# Mutating a minibinder against a truncated hemoglobin

The target is a group 1 truncated hemoglobin from Steroidobacteraceae, possibly one domain of the full protein.

Target sequence: MNIRKLSRTLLAATLLFAGAVAHAEESLYAQIGGEPKLRASVDKLVEIMLVDERINFTFAETDLAKFKGLLYDQICELTGGPCKYTGRDMIESHKKLNTTNEQFNALAEDLYKAFDEVGVPYRLQNRVMALLAPMQPQVVDKVPLPK

Its binding site is a helical surface, approached by the strands and loops of a 77-residue minibinder.

Starting binder: MSKPQLFIVPRDKPPPDEDDEDYLEVTTDDGVVIEVANKKGKAVRVFLSKERLASNMTIEEKRELAREALKEYEKRQ

The two are predicted to dock like this:
């Protein structure tokens, strides 16, 4: 094997490395449609939850514009987007809320409906929810997540 | 170990195209979202935290665990 074949092998390895970088750029955030789709999803969620009698009374004192911004940042960061969640500890932010498991599930159901109405593909909705579901103990039971 | 928390979300929309089974199980580092049918035939999404999952569980084993979790949840309603 001559040195020229070895050089071509190194170039092929470089191309494979560049291909790996390209795969890293397809975040779940990008797959769901990035900022426009995620903002539309959060806006739709708020519309749905405000008419959902199971949970709408829990938001009576909520600054909805702030809630939308924090939820957007949270999902954006969890899904590999460019955002940083700047809200404090989930336990601290839910201290005044007596959120039940049923109310958490109702909010999650409304988020699925929002994703459906905005056109987020069904399996991607489940991927987002698999990232959010571990927060349930912090919201309902006020128990820190395991390391 | 404390019991993992369950995230059980009913679904009113029919399932996607029956040739696409990727929606049946979605795994992350923290656990799995998996769809099972309840006794009324409705699709229900169940989250099983990773602490409930043994290594090398088959999809059928995960579905059975999810059905048992759903049954326990329904008893507490």
């Amino acid at each position: 094997m001559n040195i020229r074949k070895l050089s071509r092998t190194l170039l092929a390895a470089t191309l494979l490395f560049a291909g790996a970088v390209a795969h890293a750029e397809e975040s779940l955030y990008a797959q769901i449609g990035g900022e426009p789709k995620l903002r539309a999803s959060v806006d739709k969620l708020v519309e749905i939850m405000l008419v959902d009698e199971r949970i709408n009374f829990t938001f009576a004192e909520t600054d909805l514009a702030k809630f939308k911004g924090l939820l957007y940042d949270q999902i954006c960061e969890l899904t590999g987007g460019p955002c940083k969640y700047t809200g404090r500890d989930m336990i601290e932010s839910h201290k005044k809320l007596n959120t039940t498991n049923e109310q958490f599930n109702a909010l999650a159901e409304d988020l699925y409906k929002a994703f459906d109405e905005v056109g987020v593909p069904y399996r991607l909705q489940n991927r987002v929810m698999a990232l959010l579901a571990p927060m349930q103990p912090q919201v309902v039971d006020k128990v820190p997540l395991p390391k | 170990m404390s019991k993992p928390q369950l995230f059980i979300v009913p679904r009113d929309k029919p399932p996607p195209d029956e040739d696409d089974e990727d929606y049946l199980e979605v795994t992350t580092d923290d656990g799995v979202v998996i769809e099972v049918a309840n006794k009324k035939g409705k699709a229900v999404r169940v989250f099983l935290s990773k602490e409930r999952l043994a290594s090398n569980m088959t999809i059928e084993e995960k579905r059975e665990l999810a059905r048992e979790a759903l049954k326990e949840y329904e008893k507490r309603q």

On the target, Ala108, Met129, Ala130, Ala133 and Pro134 offer nonpolar surface, Tyr112 and Tyr122 offer aromatic rings, and Asn105 and Asn126 offer hydrogen bonds. Throughout, residues numbered above 100 are the target's and the rest are the binder's. Nothing was measured: every structure and binding outcome here is computed.

Each variant is made from the current lead, initially the starting binder.

## 1. L6F + Y23E + D30V

Binder Leu6 grazes target Asn101, Asp30 rests against Pro134, and Tyr23 has no stable partner. Which is predicted to bind more tightly, this variant or the current lead?

Result: The current lead. The variant cannot be placed reliably on the target, so its contacts are unknown and no single mutation can be blamed.

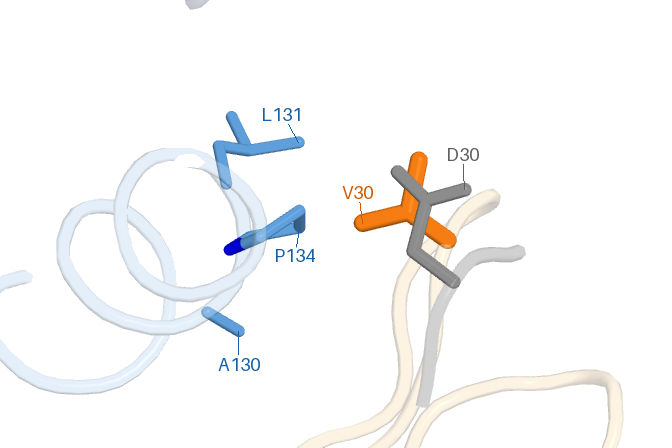
D30V is shown near target Ala130, Leu131 and Pro134, with the old side chain gray, the new one orange and target residues blue. The close-ups each come from a single predicted structure, whose polar contacts are dashed; the text follows the consensus of the predictions, so the two can differ.

## 2. V26D + R45E

Binder Val26 touches Asn126 and Arg127, while Arg45 lies against Tyr112 and Tyr122 and hydrogen-bonds to Asn126. Does predicted binding drop?

Result: Yes, it drops, and the binding geometry becomes uncertain. Both mutations bring carboxylates into the interface, where shedding water may be costly.

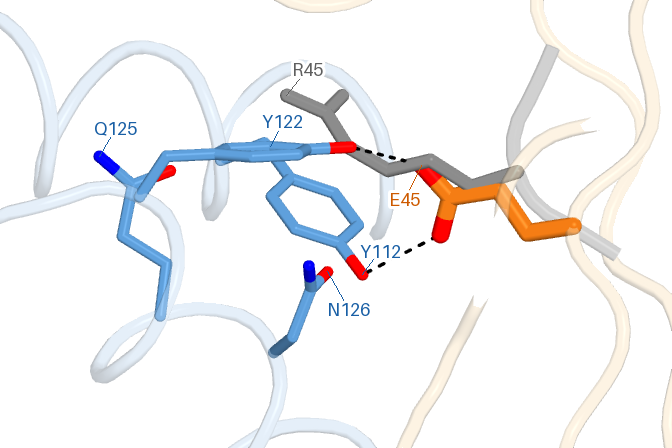
R45E is shown with target Tyr112, Tyr122 and Asn126.

## 3. F7V + Y23T

Binder Phe7 nestles among Phe104, Asn105, Ala108, Met129 and Ala133; Tyr23 makes no lasting contact. Is this variant expected to retain less affinity than the current lead?

Result: Yes, it retains less. No dependable complex emerges, but valine may be too small to replace an aromatic ring.

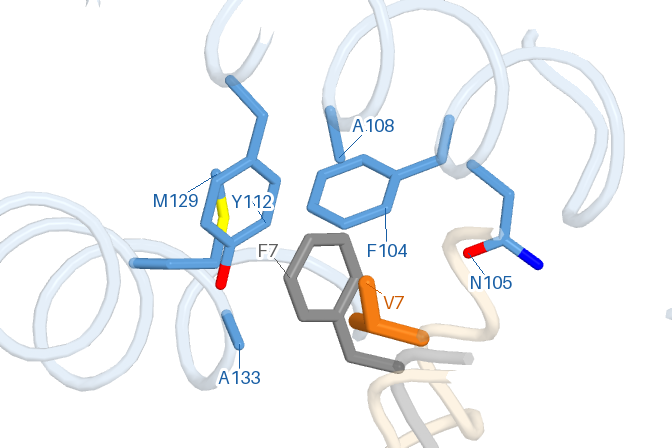
F7V is shown with target Phe104, Ala108, Met129 and Ala133.

## 4. F7T + T28I

Binder Phe7 occupies that largely nonpolar patch, and strand residue Thr28 touches Ala130. If the current lead acquires these mutations, which way does modelled binding move?

Result: Sharply downward, most likely. The new contacts are unresolved. Small, polar threonine seems poorly suited to the patch, although T28I may contribute.

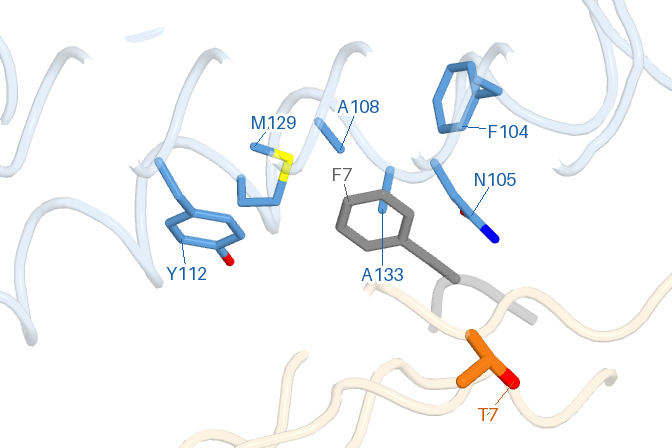
F7T is shown with target Phe104, Asn105, Ala108 and Met129.

## 5. F7Q + T28R + Y73L

Alongside binder Phe7 and Thr28, this changes helix residue Tyr73, which hydrogen-bonds to Asn105. What is the expected outcome relative to the current lead?

Result: Likely severely impaired, with no trustworthy placement. Polar glutamine and charged arginine plausibly mismatch the nonpolar surface, and leucine cannot supply tyrosine's hydrogen bond.

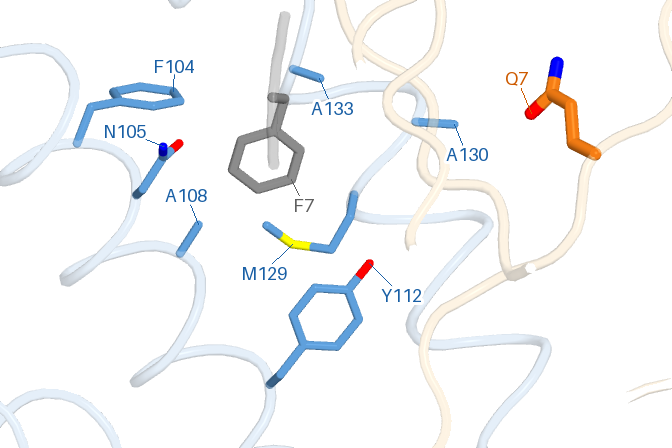
F7Q is overlaid on the earlier design's pose, near target Asn105, Ala108 and Met129.

## 6. F7Q + D30E + R45Y

Binder Phe7 covers the patch around Met129, Asp30 meets Pro134, and Arg45 engages Tyr112, Tyr122 and Asn126. In which direction, if any, does predicted binding change?

Result: Steeply downward. The variant's contacts cannot be read, but disturbing the nonpolar patch and the tyrosine pair together may leave too little support.

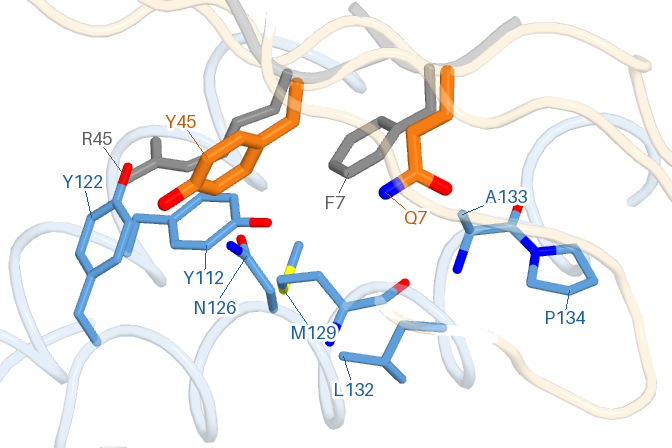
F7Q + R45Y is overlaid on the earlier design's pose, near target Tyr112, Tyr122 and Met129.

## 7. F7Y + D12F + V26N

Binder Phe7 sits by Ala108 and Met129, Val26 lies against Asn126 and Arg127, and loop residue Asp12 has no regular partner. Which is modelled to bind more tightly, variant or current lead?

Result: The current lead, by far. The variant finds no convincing position. The added hydroxyl, the new loop ring or the polar replacement for Val26 could each be responsible.

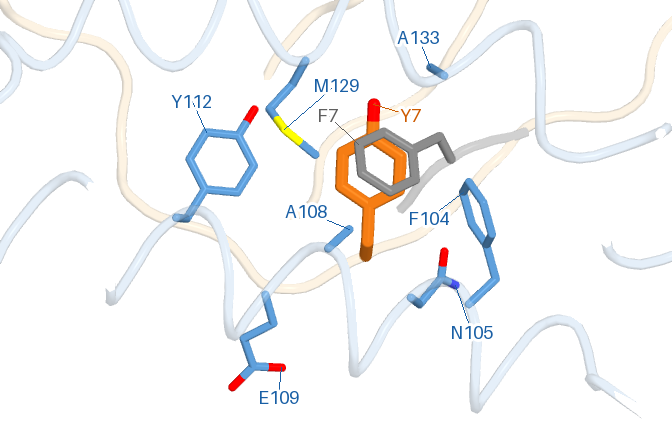
F7Y is overlaid on the earlier design's pose, near target Phe104, Ala108 and Met129.

## 8. Q5D + P16L + V26F

Binder Gln5 touches Pro137 and hydrogen-bonds to Asp141, Pro16 leans on Tyr122, and Val26 meets Asn126 and Arg127. Does computed binding drop?

Result: Yes, it drops greatly, leaving no reliable geometry. Asp5 might repel Asp141, and phenylalanine might crowd the target helix.

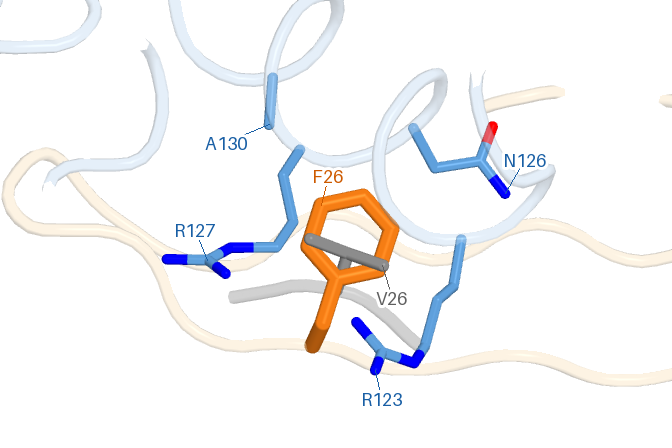
V26F is overlaid on the earlier design's pose, near target Asn126, Arg127 and Ala130.

## 9. F7Y + V9A

Binder Phe7 fills the nonpolar patch, while strand residue Val9 contacts Ala108, Glu109 and Tyr112. Does the variant retain less predicted affinity than the current lead?

Result: No, it retains about the same, and the lead stays. Tyr7 makes a backbone hydrogen bond to Asn105 in place of the former packing, Ala9 touches Asn105 and Glu109, and Arg45 loses its bond to Asn126.

Tyrosine is therefore tolerated here, perhaps because the backbone bond compensates. Variant 7 may have suffered from its other mutations, or Ala9 may make room for tyrosine.

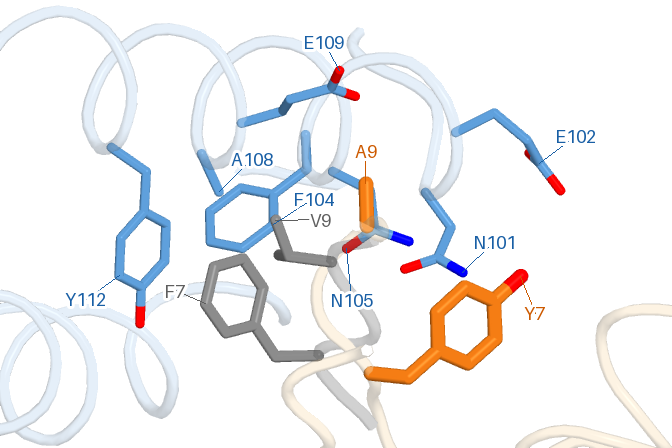
F7Y + V9A is shown with target Asn105, Ala108, Glu109 and Tyr112.

## 10. Q5N + L6V

Binder Gln5 reaches Pro137 and Asp141, and its loop neighbour Leu6 brushes Asn101. Were the current lead to acquire both mutations, where would predicted binding move?

Result: Upward, most likely, and this becomes the current lead. Asn5 rests against Gln136 and the Val6 backbone hydrogen-bonds to Asn105, although Arg45 loses its bond to Asn126. The shorter side chains may let the loop settle closer to the target.

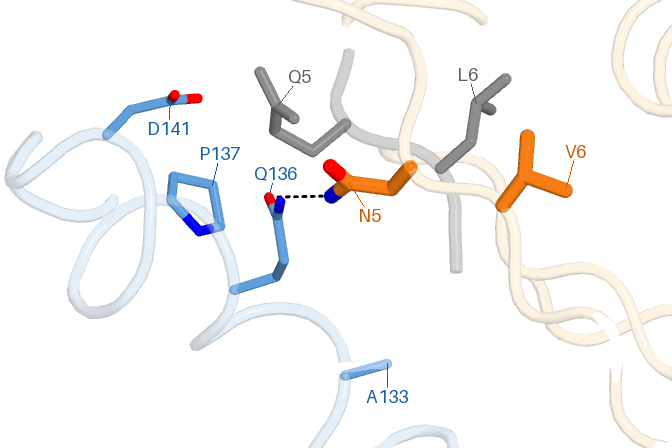
Q5N + L6V is shown with target Gln136, Pro137 and Asp141.

## 11. P16W + V33A

Binder Pro16 contacts Tyr122, and strand residue Val33 covers Asn126 and Ala130. What binding outcome is expected against the current lead?

Result: Likely much impaired, with no clear binding arrangement. Alanine may leave a gap over Ala130, while bulky tryptophan may disrupt a loop that proline stiffens.

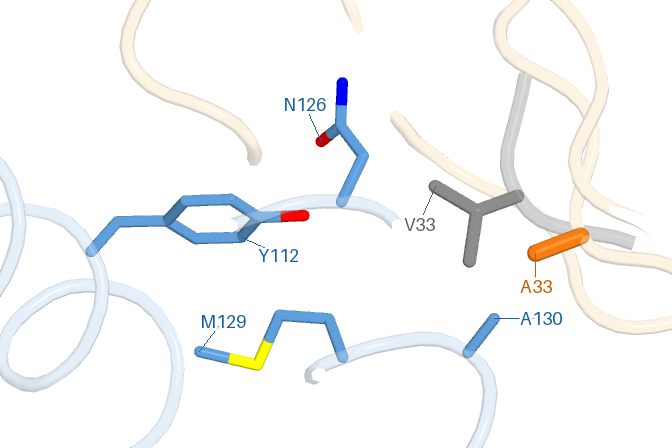
V33A is shown with target Asn126, Met129 and Ala130.

## 12. V26I + E35Q

Binder Val26 now touches Asn126, Arg127 and Ala130. Glu35 lies against Tyr122 and hydrogen-bonds to it and to Asn126. Which way, if any, does modelled binding shift?

Result: Far downward, although both mutations are conservative. The contacts are uncertain, but isoleucine may overfill a tight space, or glutamine may accept hydrogen bonds less well than glutamate.

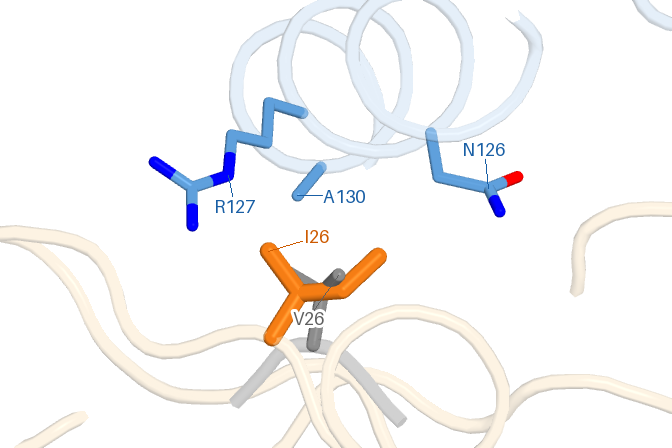
V26I is shown with target Asn126, Arg127 and Ala130.

## 13. K13R + V33L + R45H

Binder Lys13 skims Asp116, Val33 meets Asn126 and Ala130, and Arg45 lies across Tyr112 and Tyr122. Is the variant or the current lead predicted to bind more tightly?

Result: The variant, which becomes the current lead. His45 touches and hydrogen-bonds to both tyrosines, Arg13 leans on Tyr122, and Leu33 reaches Met129 and Ala130. Unchanged Arg11 gains contact with Tyr112, a salt bridge to Asp116 and a hydrogen bond to Gln125. Meanwhile Pro16 leaves Tyr122, and Val26 leaves Asn126.

Histidine's compact polar ring may suit the tyrosines and leave room for Arg11, but the three mutations' effects cannot be separated.

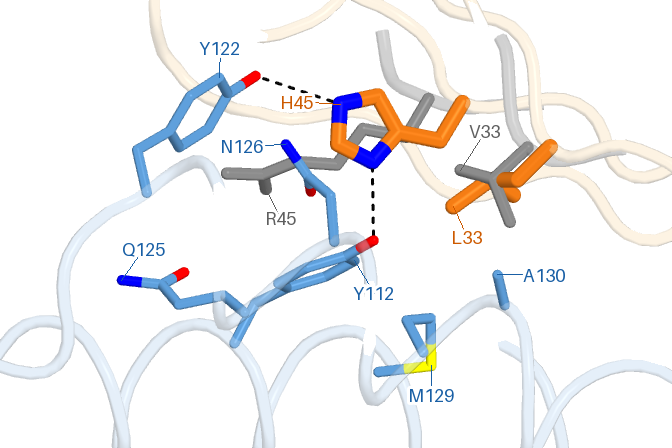
V33L + R45H is shown with target Tyr112, Tyr122, Met129 and Ala130.

## 14. P4E + D22E

In the binder's loops, Pro4 has no consistent target contact and Asp22 only grazes Arg123. Does predicted binding drop?

Result: No, it climbs, and both mutations join the current lead. Glu4 and Glu22 merely brush Asn101 and Arg123, respectively, but the backbones of Val6 and Phe7 gain hydrogen bonds to Gln136. Removing proline may free that segment to align with the target.

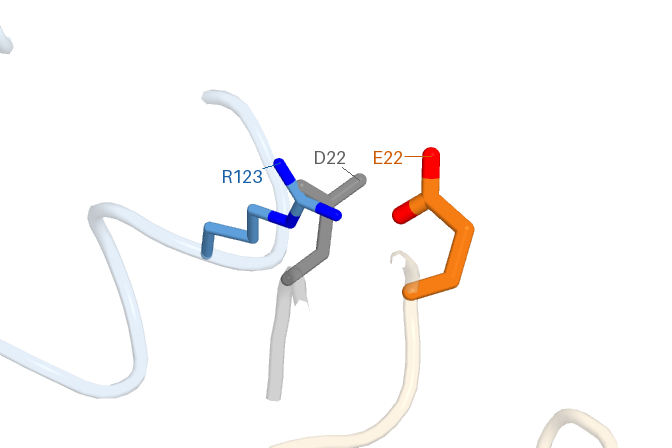
D22E is shown with target Arg123.

## 15. K3A + L24G

Binder Lys3 lightly touches Glu102, and loop residue Leu24 rests on Asn126. Does this variant retain less computed affinity than the current lead?

Result: No, it holds more and takes the lead. Neither new residue keeps a target contact. Pro16 returns to Tyr122, while hydrogen bonds from Arg11 to Asn126 and His45 to Tyr112 disappear. These contacts do not readily explain the gain.

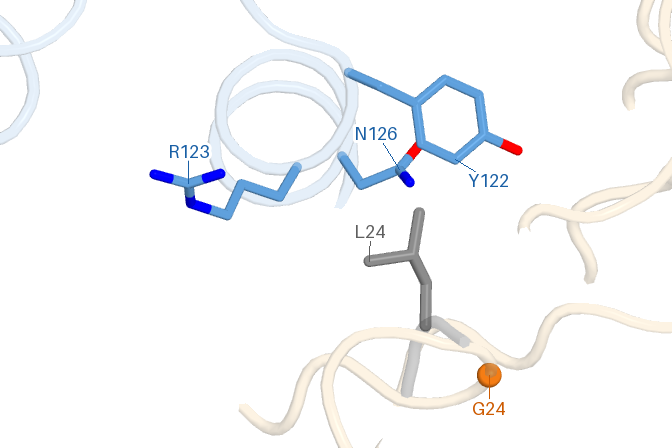
L24G is shown with target Tyr122, Arg123 and Asn126.

## 16. P10L + V32I + K75A

Binder Pro10 sits against Glu109; strand residue Val32 and helix residue Lys75 lack stable target partners. If the current lead takes these mutations, which way does predicted binding move?

Result: Probably nowhere, and the lead stays. Leu10 scarcely reaches Glu109, and Ile32 and Ala75 remain unengaged. Asn5 gains contact with Asn101 as Val9 loses Asn105, changes that may offset each other.

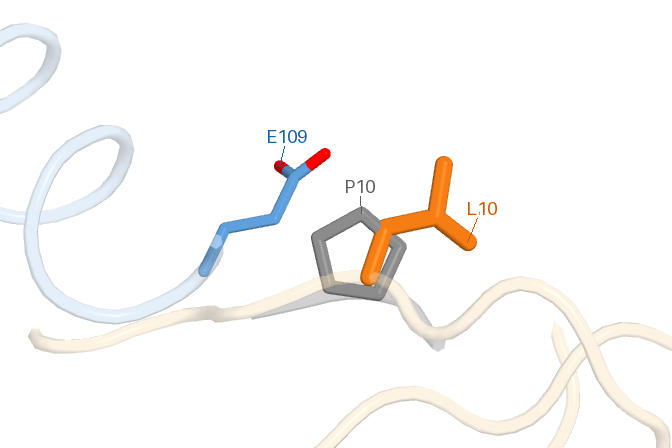
P10L is shown with target Glu109.

## 17. Y23V + E60A

Neither binder Tyr23, in a loop, nor Glu60, in the helix, consistently touches the target. What is the expected outcome relative to the current lead?

Result: Likely greatly impaired, so the lead stays. Yet Val23 now touches Tyr122, Asp20 forms a salt bridge with Arg123, and His45 meets Asn126. These gains do not explain the loss; the original residues may support the binder's own fold.

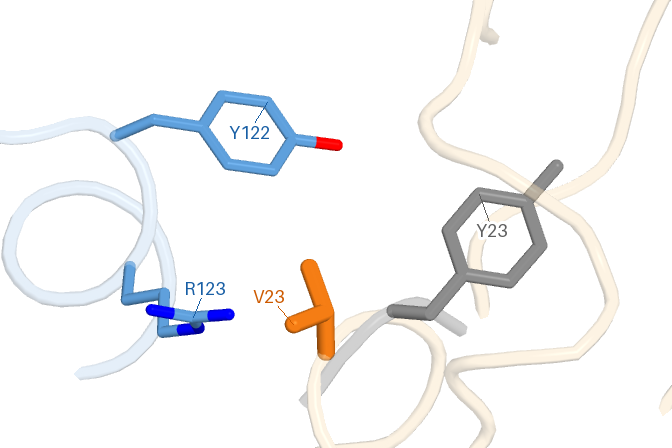
Y23V is shown with target Tyr122 and Arg123.

## The final design and the target's preferences

Variant 15 is the overall best, with far better predicted binding than the start and a confidently modelled interface. It carries K3A + P4E + Q5N + L6V + K13R + D22E + L24G + V33L + R45H.

Final binder: MSAENVFIVPRDRPPPDEDDEEYGEVTTDDGVLIEVANKKGKAVHVFLSKERLASNMTIEEKRELAREALKEYEKRQ

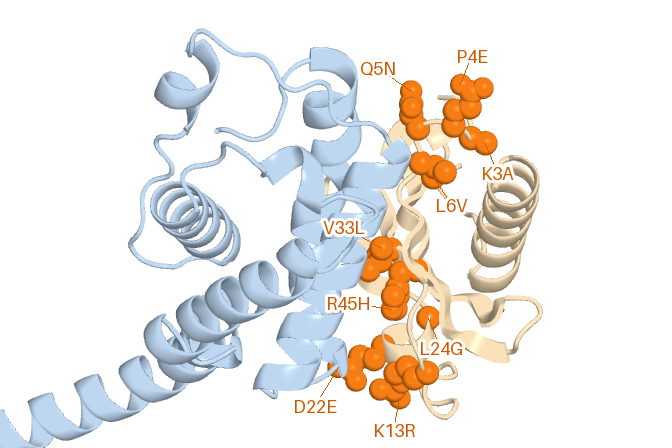
The final complex is shown with the target pale blue, the binder pale orange and side chains that differ from the start as orange spheres.

Every variant combines mutations, so preferences at single positions are inferences. The predictions favor an aromatic residue at binder position 7, where phenylalanine meets Ala108, Met129, Ala133 and Gln136. Backbone hydrogen bonds secure this segment, from Val6 and Ile8 to Asn105 and from Phe7 to Gln136, with Val9 adding nonpolar contact.

Around target Ala130, they favor the modest side chains of Val26, Thr28 and Leu33, while Phe47 covers Ala133 and Pro134. Around Tyr112 and Tyr122, they favor residues that both pack and hydrogen-bond: Glu35, His45 and Arg11, which also pairs with Asp116. Arg13 and Pro16 add contact with Tyr122.

The predictions disfavor combinations that put a nonaromatic residue at position 7, replace Val26, shrink position 33, neutralize Glu35 or make position 45 acidic. They also suggest caution at Tyr23 and Glu60, since residues without steady target contacts can still matter.